User: A tryptophan sits on one of this target's strands, near a cluster of acidic residues, and a nanobody is modelled against it. The target is a DUF1579 domain-containing protein from Agarivorans, possibly just one domain of it.

Target: MKLSILLLPFLLTSGLLHAQDAINLDSLIGLWGSSEDQGQSIWGYDQYNADGTINSWGTFPDSIADFRIDGRYEISGELGTTICLTISRTSHPEILPVGTQWCDQIISISEDEFVYQDPDGEQHVLYRQKVGEAYY

Starting nanobody: QVQLQESGGGLVQAGGSLRLSCAASGTISSIYVMGWYRQAPGKQREWVAGINSDGNAAYADFVKGRFTISRDNAKNTVFLQMNSLKPEDTAVYYCNRFLGASPGATSPWGKGTQVTVSS

Predicted structure:
Amino acid sequence: MKLSILLLPFLLTSGLLHAQDAINLDSLIGLWGSSEDQGQSIWGYDQYNADGTINSWGTFPDSIADFRIDGRYEISGELGTTICLTISRTSHPEILPVGTQWCDQIISISEDEFVYQDPDGEQHVLYRQKVGEAYY
Amino acid sequence: QVQLQESGGGLVQAGGSLRLSCAASGTISSIYVMGWYRQAPGKQREWVAGINSDGNAAYADFVKGRFTISRDNAKNTVFLQMNSLKPEDTAVYYCNRFLGASPGATSPWGKGTQVTVSS
């Protein structure tokens, strides 16, 4: 008895092998770090919360000047790849006012990295941090 | 990809003035704060000043009214007027952009412009 016929039905299900994987948005939740050395040192943090809020804090690069920003994020777009952020609270209201809004494009989210494209079309990488490694 | 080019550095005696320029190769989205940073040898890069698209500015404490950031949107250029310069201001000065609530949104760093303040 030959298995050749059974292989044809298995090949017809290969559409799942050619389908593009959707971004797993549950992977967005957590703590992310900004770095100039590929995650070896972190100067700023973004905490994405399941309730749709974001907390951002750190120092301006290589400075003792702190920043602290709270906001909300919303996911939209055909593949759920547009992320829009709106500032709700800011330590620097003159240059980063409440209500500032922008949208980025999510390129990928993995266990280790969050890659997004900014409004100017440039890509940025954030590095996943363990929860509790830095305090808001 | 937007490229940023710093210029206007040089050697100046303490108490003197310099004006730095940051030319962008293209339009920068209005949501970015444009900033000046500096790095002295053996030190971390530090933020100096920022300006938003509306022309509102913020400064690091060590500026104390000596530096003024300004912006010409039509020319895609940001300036740093540095007055009452001190030897401690000696550094390479860089411009970059800073995205609102996301601290990781900067451009690749340029070569910078050297400022040397002699005593």
């Amino acid at each position: 008895m030959k298995l050749s016929i059974l292989l044809l039905p298995f090949l017809l299900t290969s559409g799942l092998l050619h389908a593009q994987d959707a971004i797993n948005l549950d992977s967005l939740i957590g703590l992310w770090g900004s770095s100039e050395d590929q995650g070896q040192s972190i100067w700023g943090y973004d905490q994405y919360n399941a309730d749709g809020t974001i907390n951002s804090w750190g120092t301006f690069p290589d400075s003792i000047a702190d920043f602290r920003i709270d906001g909300r994020y919303e996911i939209s777009g055909e593949l759920g790849t547009t992320i829009c952020l709106t500032i709700s609270r800011t330590s620097h209201p003159e240059i980063l006012p409440v209500g500032t809004q922008w949208c980025d494009q999510i390129i990928s989210i993995s266990e280790d990295e969050f890659v997004y494209q900014d409004p100017d079309g440039e890509q940025h990488v954030l590095y996943r941090q363990k929860v509790g490694e830095a305090y808001y | 990809q937007v490229q940023l080019q710093e210029s206007g550095g040089g050697l100046v005696q303490a108490g003197g003035s310099l004006r730095l320029s940051c030319a962008a190769s293209g339009t920068i989205s209005s949501i970015y704060v444009m900033g000046w940073y500096r790095q002295a040898p053996g030190k971390q890069r530090e933020w100096v000043a920022g300006i938003n698209s509306d022309g509102n500015a913020a400064y690091a404490d060590f500026v104390k009214g000596r530096f003024t950031i300004s912006r010409d949107n039509a020319k895609n250029t940001v300036f740093l007027q540095m007055n009452s310069l001190k030897p401690e201001d000696t550094a390479v000065y860089y411009c970059n952009r800073f995205l609102g609530a996301s601290p990781g949104a900067t451009s690749p760093w340029g070569k910078g412009t050297q400022v040397t303040v002699s005593s």

How do they meet?

Advisor: That tryptophan, the target's Trp102, lies against the binder's CDR1 and CDR3 loops. The target's Asp118, Asp120 and Glu122 form the acidic cluster, and CDR2 rests on its Ile95. Numbering is sequential along each chain, with no antibody scheme. All structures and changes in binding here are predictions, not measurements.

User: What does Arg97Gln + Leu99Glu do in CDR3?

Advisor: Predicted affinity falls. Arg97 forms salt bridges with the acidic cluster, whereas glutamine only brushes the target's His124. Glu99 leaves the target's Trp102 for its Ser34 and Phe67, and the binder shifts. Losing a positive charge and adding a negative one probably suits this acidic surface poorly, though the edits cannot be separated. The starting design stays.

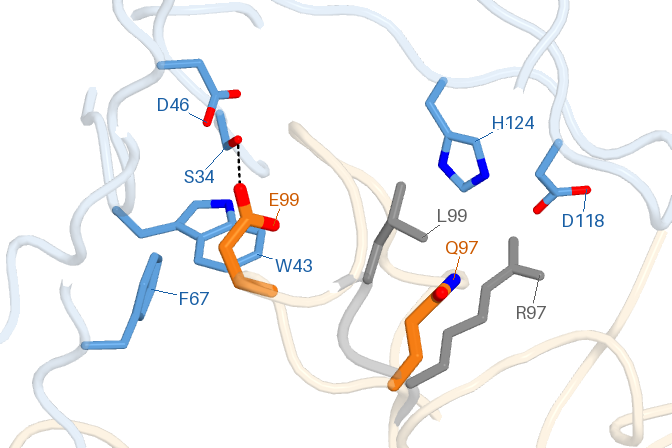
Arg97Gln + Leu99Glu near the target's Ser34, Phe67 and His124, with the old binder laid onto the new pose, old side chains gray, new ones orange and target residues blue. Each close-up shows one of several predicted models, with close polar atoms joined by dashes; only those that persist from model to model count as bonds in the text.

User: And Asn52Trp + Pro103His, in CDR2 and CDR3?

Advisor: That design is far less likely to bind, by the model. Asn52 hydrogen-bonds to the backbone of the target's Glu94, and Pro103 rests on its Trp43, Gly44 and Asp46. With larger rings at both positions, no reliable placement emerges, so crowding is only a guess. Both edits are dropped.

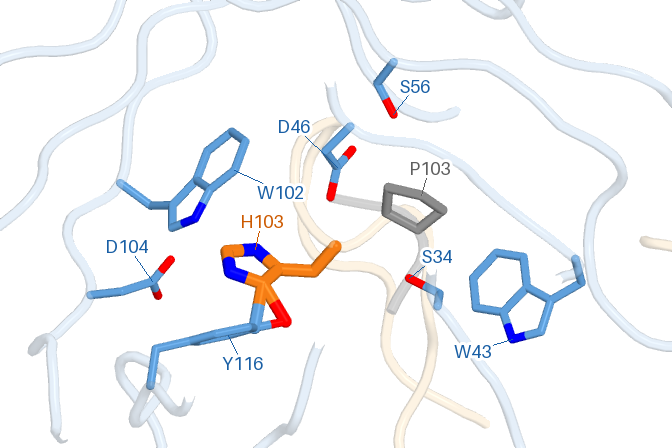
Pro103His with the target's Trp43, Ser34 and Asp46.

User: What about Ser29His in CDR1 + Pro103Gly?

Advisor: Predicted affinity rises, and this becomes the best design so far. His29 gives up serine's side-chain hydrogen bond to the target's Asp120 but keeps the backbone one, and takes over from the binder's Ile31 against the target's Pro119. Gly103 trades proline's packing for a backbone hydrogen bond to the target's Ser34, perhaps because the loop is freer. Either edit could be responsible, and both carry forward.

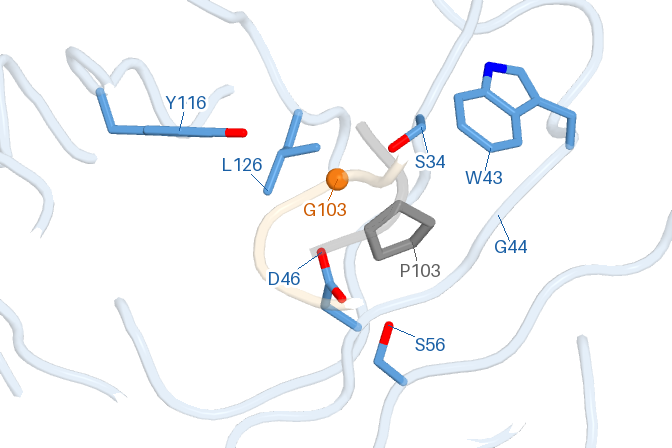
Pro103Gly with the target's Ser34, Trp43 and Asp46.

User: How does Ser107Ala fare in CDR3?

Advisor: Predicted affinity is essentially unchanged. Serine only grazes the target's Glu122, and alanine makes no lasting contact, so the hydroxyl seems to contribute little. The edit is not kept.

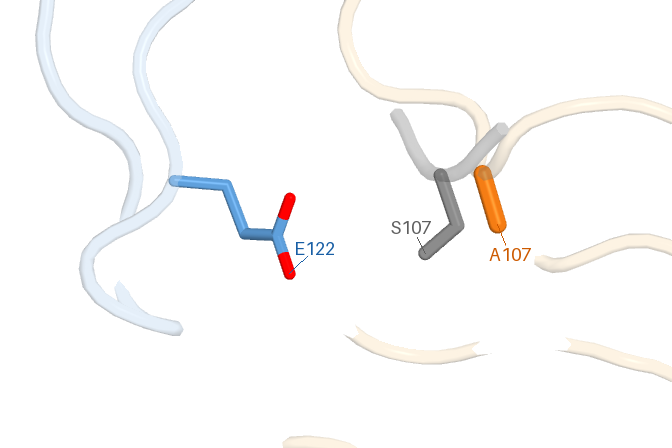
Ser107Ala beside the target's Glu122.

User: What happens with Asn52Asp + Tyr59Trp in CDR2?

Advisor: Predicted affinity falls sharply. Asn52 hydrogen-bonds to the backbone of the target's Glu94 and Ile95, while aspartate hardly reaches either. It lacks the amide's hydrogen donor and puts negative charge near a glutamate. Position 59 stays clear of the target with either ring, making Asp52 the likelier cause, though the step does not isolate it.

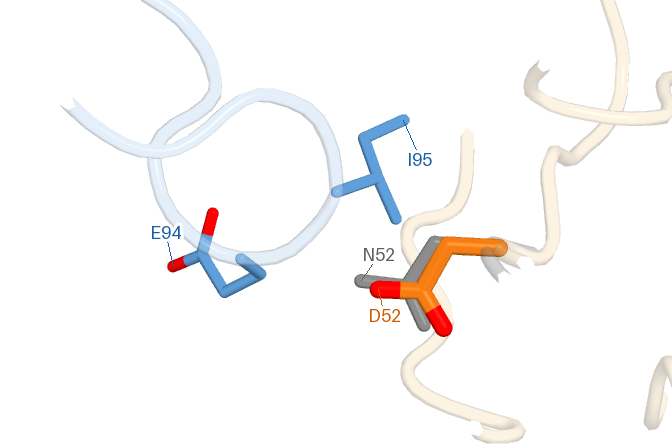
Asn52Asp beside the target's Glu94 and Ile95.

User: And Gly50Leu + Ala58Thr, also in CDR2?

Advisor: Predicted affinity is lower than for the best design so far. Leu50 presses against the target's Ile95, which glycine only skims, and Thr58 keeps alanine's contact with it. The binder's Ser107 also gains a hydrogen bond to the target's Glu122. These contacts do not explain the loss, though extra bulk may fit badly here.

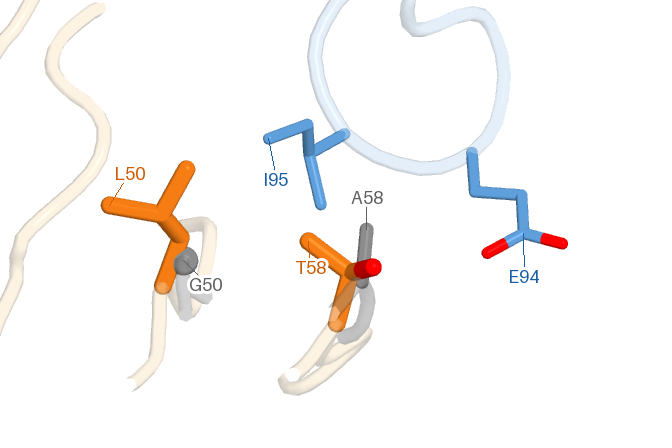
Gly50Leu + Ala58Thr around the target's Ile95 and Glu94.

User: What comes of Ala57Val in CDR2 + Arg97Met?

Advisor: The binder is much less likely to bind, by the model. Position 57 stays at the fringe of the target's Ile95. Methionine is long like arginine but uncharged, and the salt bridges to the acidic cluster vanish. The binder shifts, its His29 leaving the target's Pro119 and Asp120 and its Tyr32 losing a hydrogen bond to Asp118. The missing charge is the probable cause, though valine may contribute.

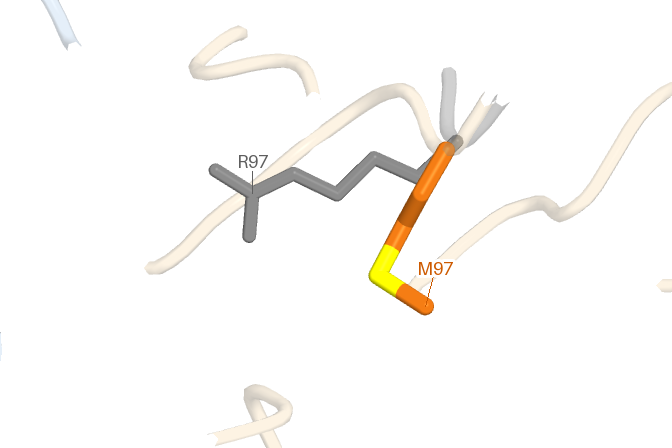
Arg97Met with the old binder laid onto the new pose and no target residue close enough to draw.

User: What does His29Trp do in CDR1?

Advisor: It lowers predicted affinity. Tryptophan lies against the target's Asp120 and hydrogen-bonds to it, but histidine's backbone bond to that residue and its packing on the target's Pro119 are gone. The larger ring may seat the loop less well. His29 stays.

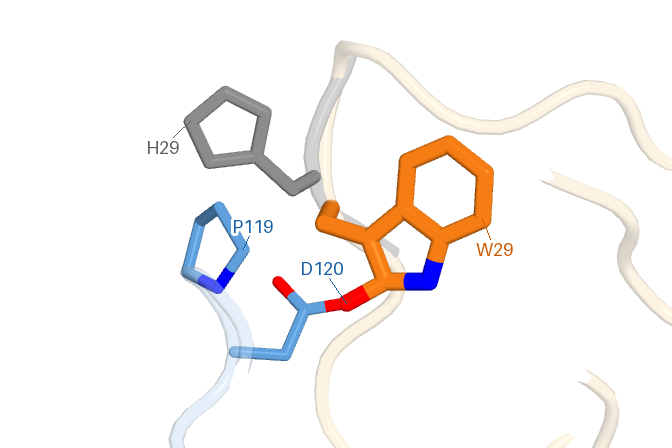
His29Trp beside the target's Pro119 and Asp120.

User: And Ser102Gly + Gly103Ser in CDR3?

Advisor: Predicted affinity holds about level. Gly102 loses serine's hydrogen bond to the target's Asp104, keeps a backbone bond to its Tyr116 and adds one to its Asp46. Ser103 loses the backbone bond to the target's Ser34. Gains and losses may cancel, and the best design so far is unchanged.

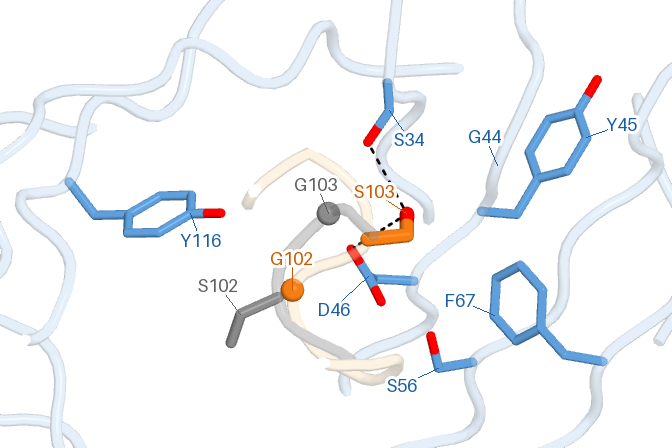
Ser102Gly + Gly103Ser near the target's Ser34, Asp46 and Tyr116.

User: How about Ile31Phe in CDR1?

Advisor: The design is less likely to bind, by the model. Isoleucine rests on the target's Thr100, while phenylalanine settles against its Trp102 and Pro119. That looks attractive, but the binder's His29 exchanges its backbone hydrogen bond to the target's Asp120 for a side-chain one. The ring may gain its packing by disturbing the loop.

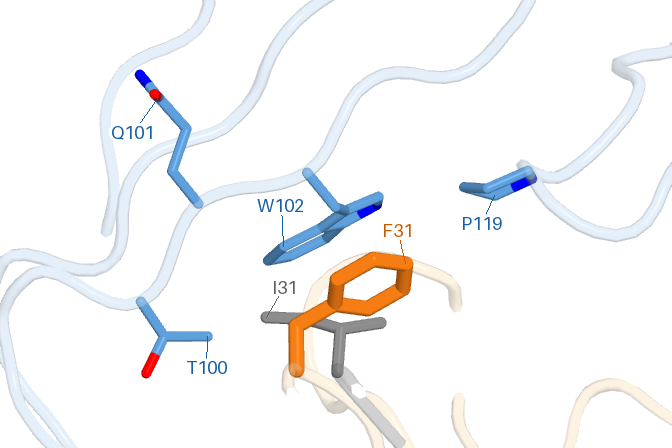
Ile31Phe among the target's Thr100, Trp102 and Pro119.

User: What follows from Ala58Trp in CDR2?

Advisor: Predicted affinity is far lower. Both residues touch the target's Ile95, but with tryptophan the binder's Arg97 loses its salt bridge to the target's Glu122. A large ring here may nudge the binder enough to strain contacts elsewhere, so alanine remains.

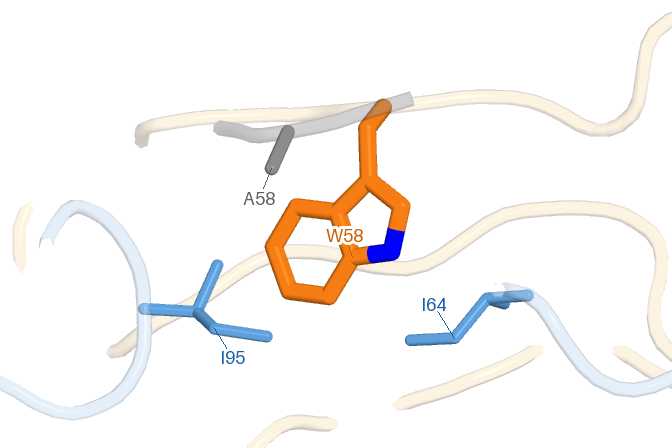
Ala58Trp with the target's Ile95 and Ile64.

User: And Ile31Asn in CDR1 + Thr106Glu in CDR3?

Advisor: Predicted affinity falls. Asn31 leaves the target's Thr100, hydrogen-bonds to the backbone of its Gln101 and touches its Trp102. Position 106 makes only glancing contacts before and after. Losing a hydrophobic side chain or adding an acid near an acidic surface could each be costly, and this step cannot distinguish them.

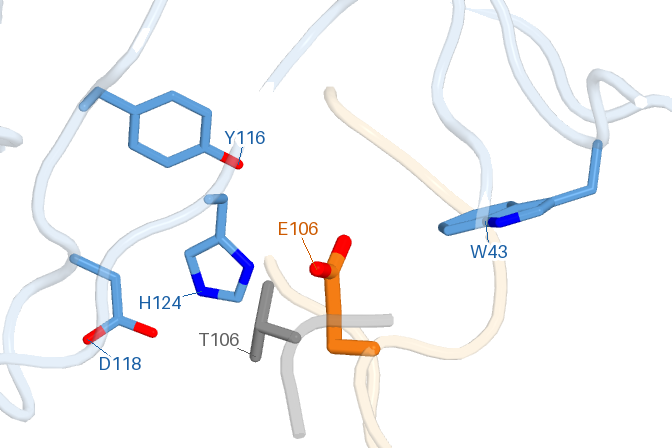
Thr106Glu near the target's Trp43, Tyr116 and His124.

User: What about Leu99Phe in CDR3?

Advisor: Predicted affinity is lower. Leucine and phenylalanine both lie against the target's Trp102, so the contacts offer no clear reason. An aromatic partner for that tryptophan is not automatically an improvement, and the edit is dropped.

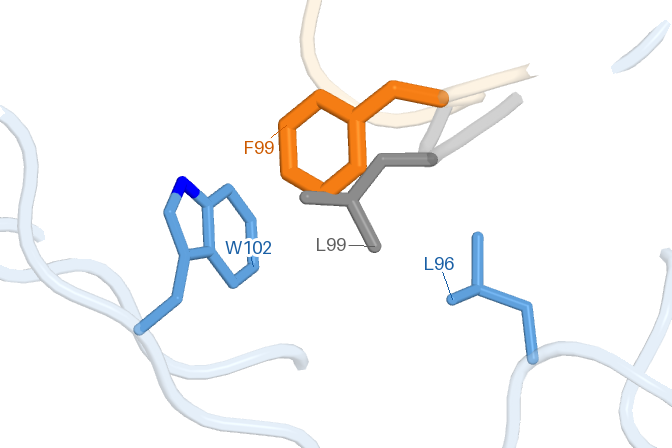
Leu99Phe beside the target's Trp102 and Leu96.

User: How does Arg97His fare in CDR3?

Advisor: It leaves the binder less likely to bind, by the model. Histidine is shorter and mostly neutral, and merely brushes the target's Asp120, where arginine bridges Asp118, Asp120 and Glu122. This edit stands alone, so it supports the inference that position 97 needs both reach and positive charge.

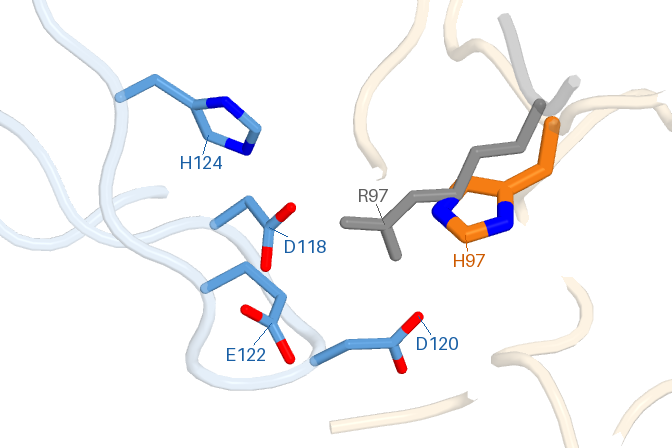
Arg97His facing the target's Asp118, Asp120 and Glu122.

User: And His29Val in CDR1?

Advisor: Predicted affinity falls steeply. Valine keeps neither histidine's packing on the target's Pro119 nor its backbone bond to Asp120, and the binder's Arg97 loses the target's Glu122. The binder's Thr27 and Tyr32 pick up hydrogen bonds to Asp120, apparently without compensating. A short, branched side chain seems to hold this loop poorly.

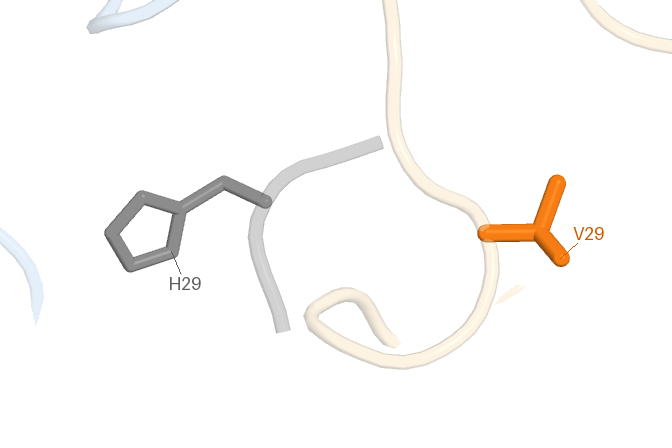
His29Val with the old binder laid onto the new pose and no target residue near enough to show.

User: What does Ile31Arg + Tyr32Arg do in CDR1?

Advisor: The pair lowers predicted affinity. Arg31 leaves the target's Thr100 for its Gln101 backbone and Trp102, and Arg32 replaces tyrosine's hydrogen bond to the target's Asp118 with salt bridges to Asp118 and Asp120. However, the binder's His29 loses its backbone bond to Asp120, and its Leu99 comes off Trp102. The new charges may displace more than they add.

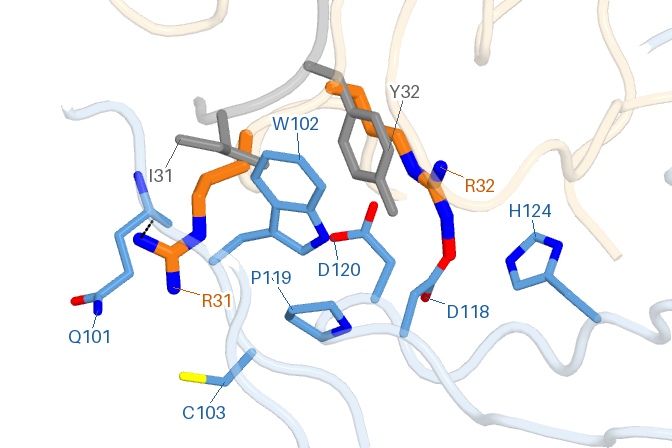
Ile31Arg + Tyr32Arg near the target's Gln101, Trp102, Asp118 and Asp120.

User: And Leu99Arg in CDR3?

Advisor: Predicted affinity rises, making this the best design so far. Arginine keeps leucine's contact with the target's Trp102 and adds a salt bridge to its Asp104. Its long chain can lie along the ring while its charged tip reaches the acid, which plausibly explains the gain. Neither phenylalanine nor glutamate offers that combination.

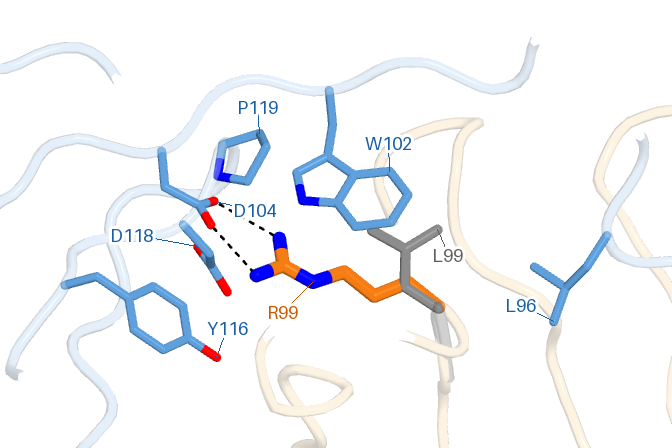
Leu99Arg with the target's Trp102 and Asp104.

User: Which design comes out best overall, and what does this target want?

Advisor: The best carries Ser29His + Leu99Arg + Pro103Gly. Its predicted affinity is far higher than at the start, and its interface is confidently modelled.

Final nanobody: QVQLQESGGGLVQAGGSLRLSCAASGTIHSIYVMGWYRQAPGKQREWVAGINSDGNAAYADFVKGRFTISRDNAKNTVFLQMNSLKPEDTAVYYCNRFRGASGGATSPWGKGTQVTVSS

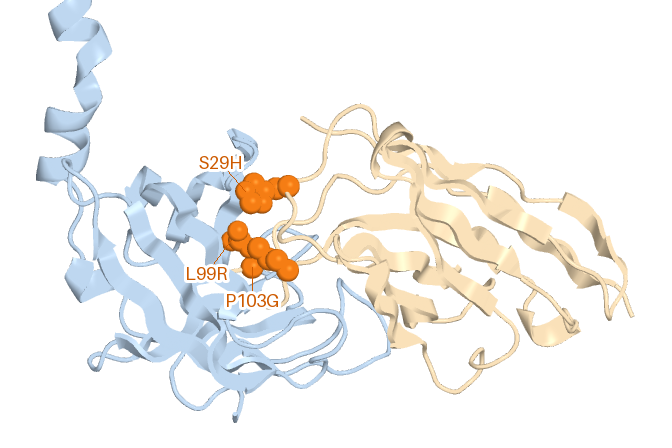
The whole final complex, with the target pale blue, the binder pale orange and side chains that differ from the start as orange spheres.

The predictions favor long, positive side chains at two CDR3 positions: Arg97 facing the target's Asp118, Asp120 and Glu122, and Arg99 spanning its Trp102 and Asp104. Beyond them, they favor small residues at binder positions 102 and 103, where backbone hydrogen bonds make much of the contact, although Gly103 is never tested alone.

In CDR1, they favor His29 over tryptophan or valine against the target's Pro119 and Asp120, with Ile31 and Tyr32 retained. In CDR2, they favor a small Ala58 on the target's Ile95 and, less certainly, the Asn52 amide against its Glu94 backbone. The binder's Phe98 and its framework residues Tyr37, Arg45, Trp47 and Trp109 also contact the target's loops, but no step tests them.

The predictions argue against removing the charge at binder position 97, placing larger aromatic rings at 29, 31, 58 or 99 and, more tentatively, introducing acids. Positive charge appears to help where it adds a salt bridge while preserving the contacts already there.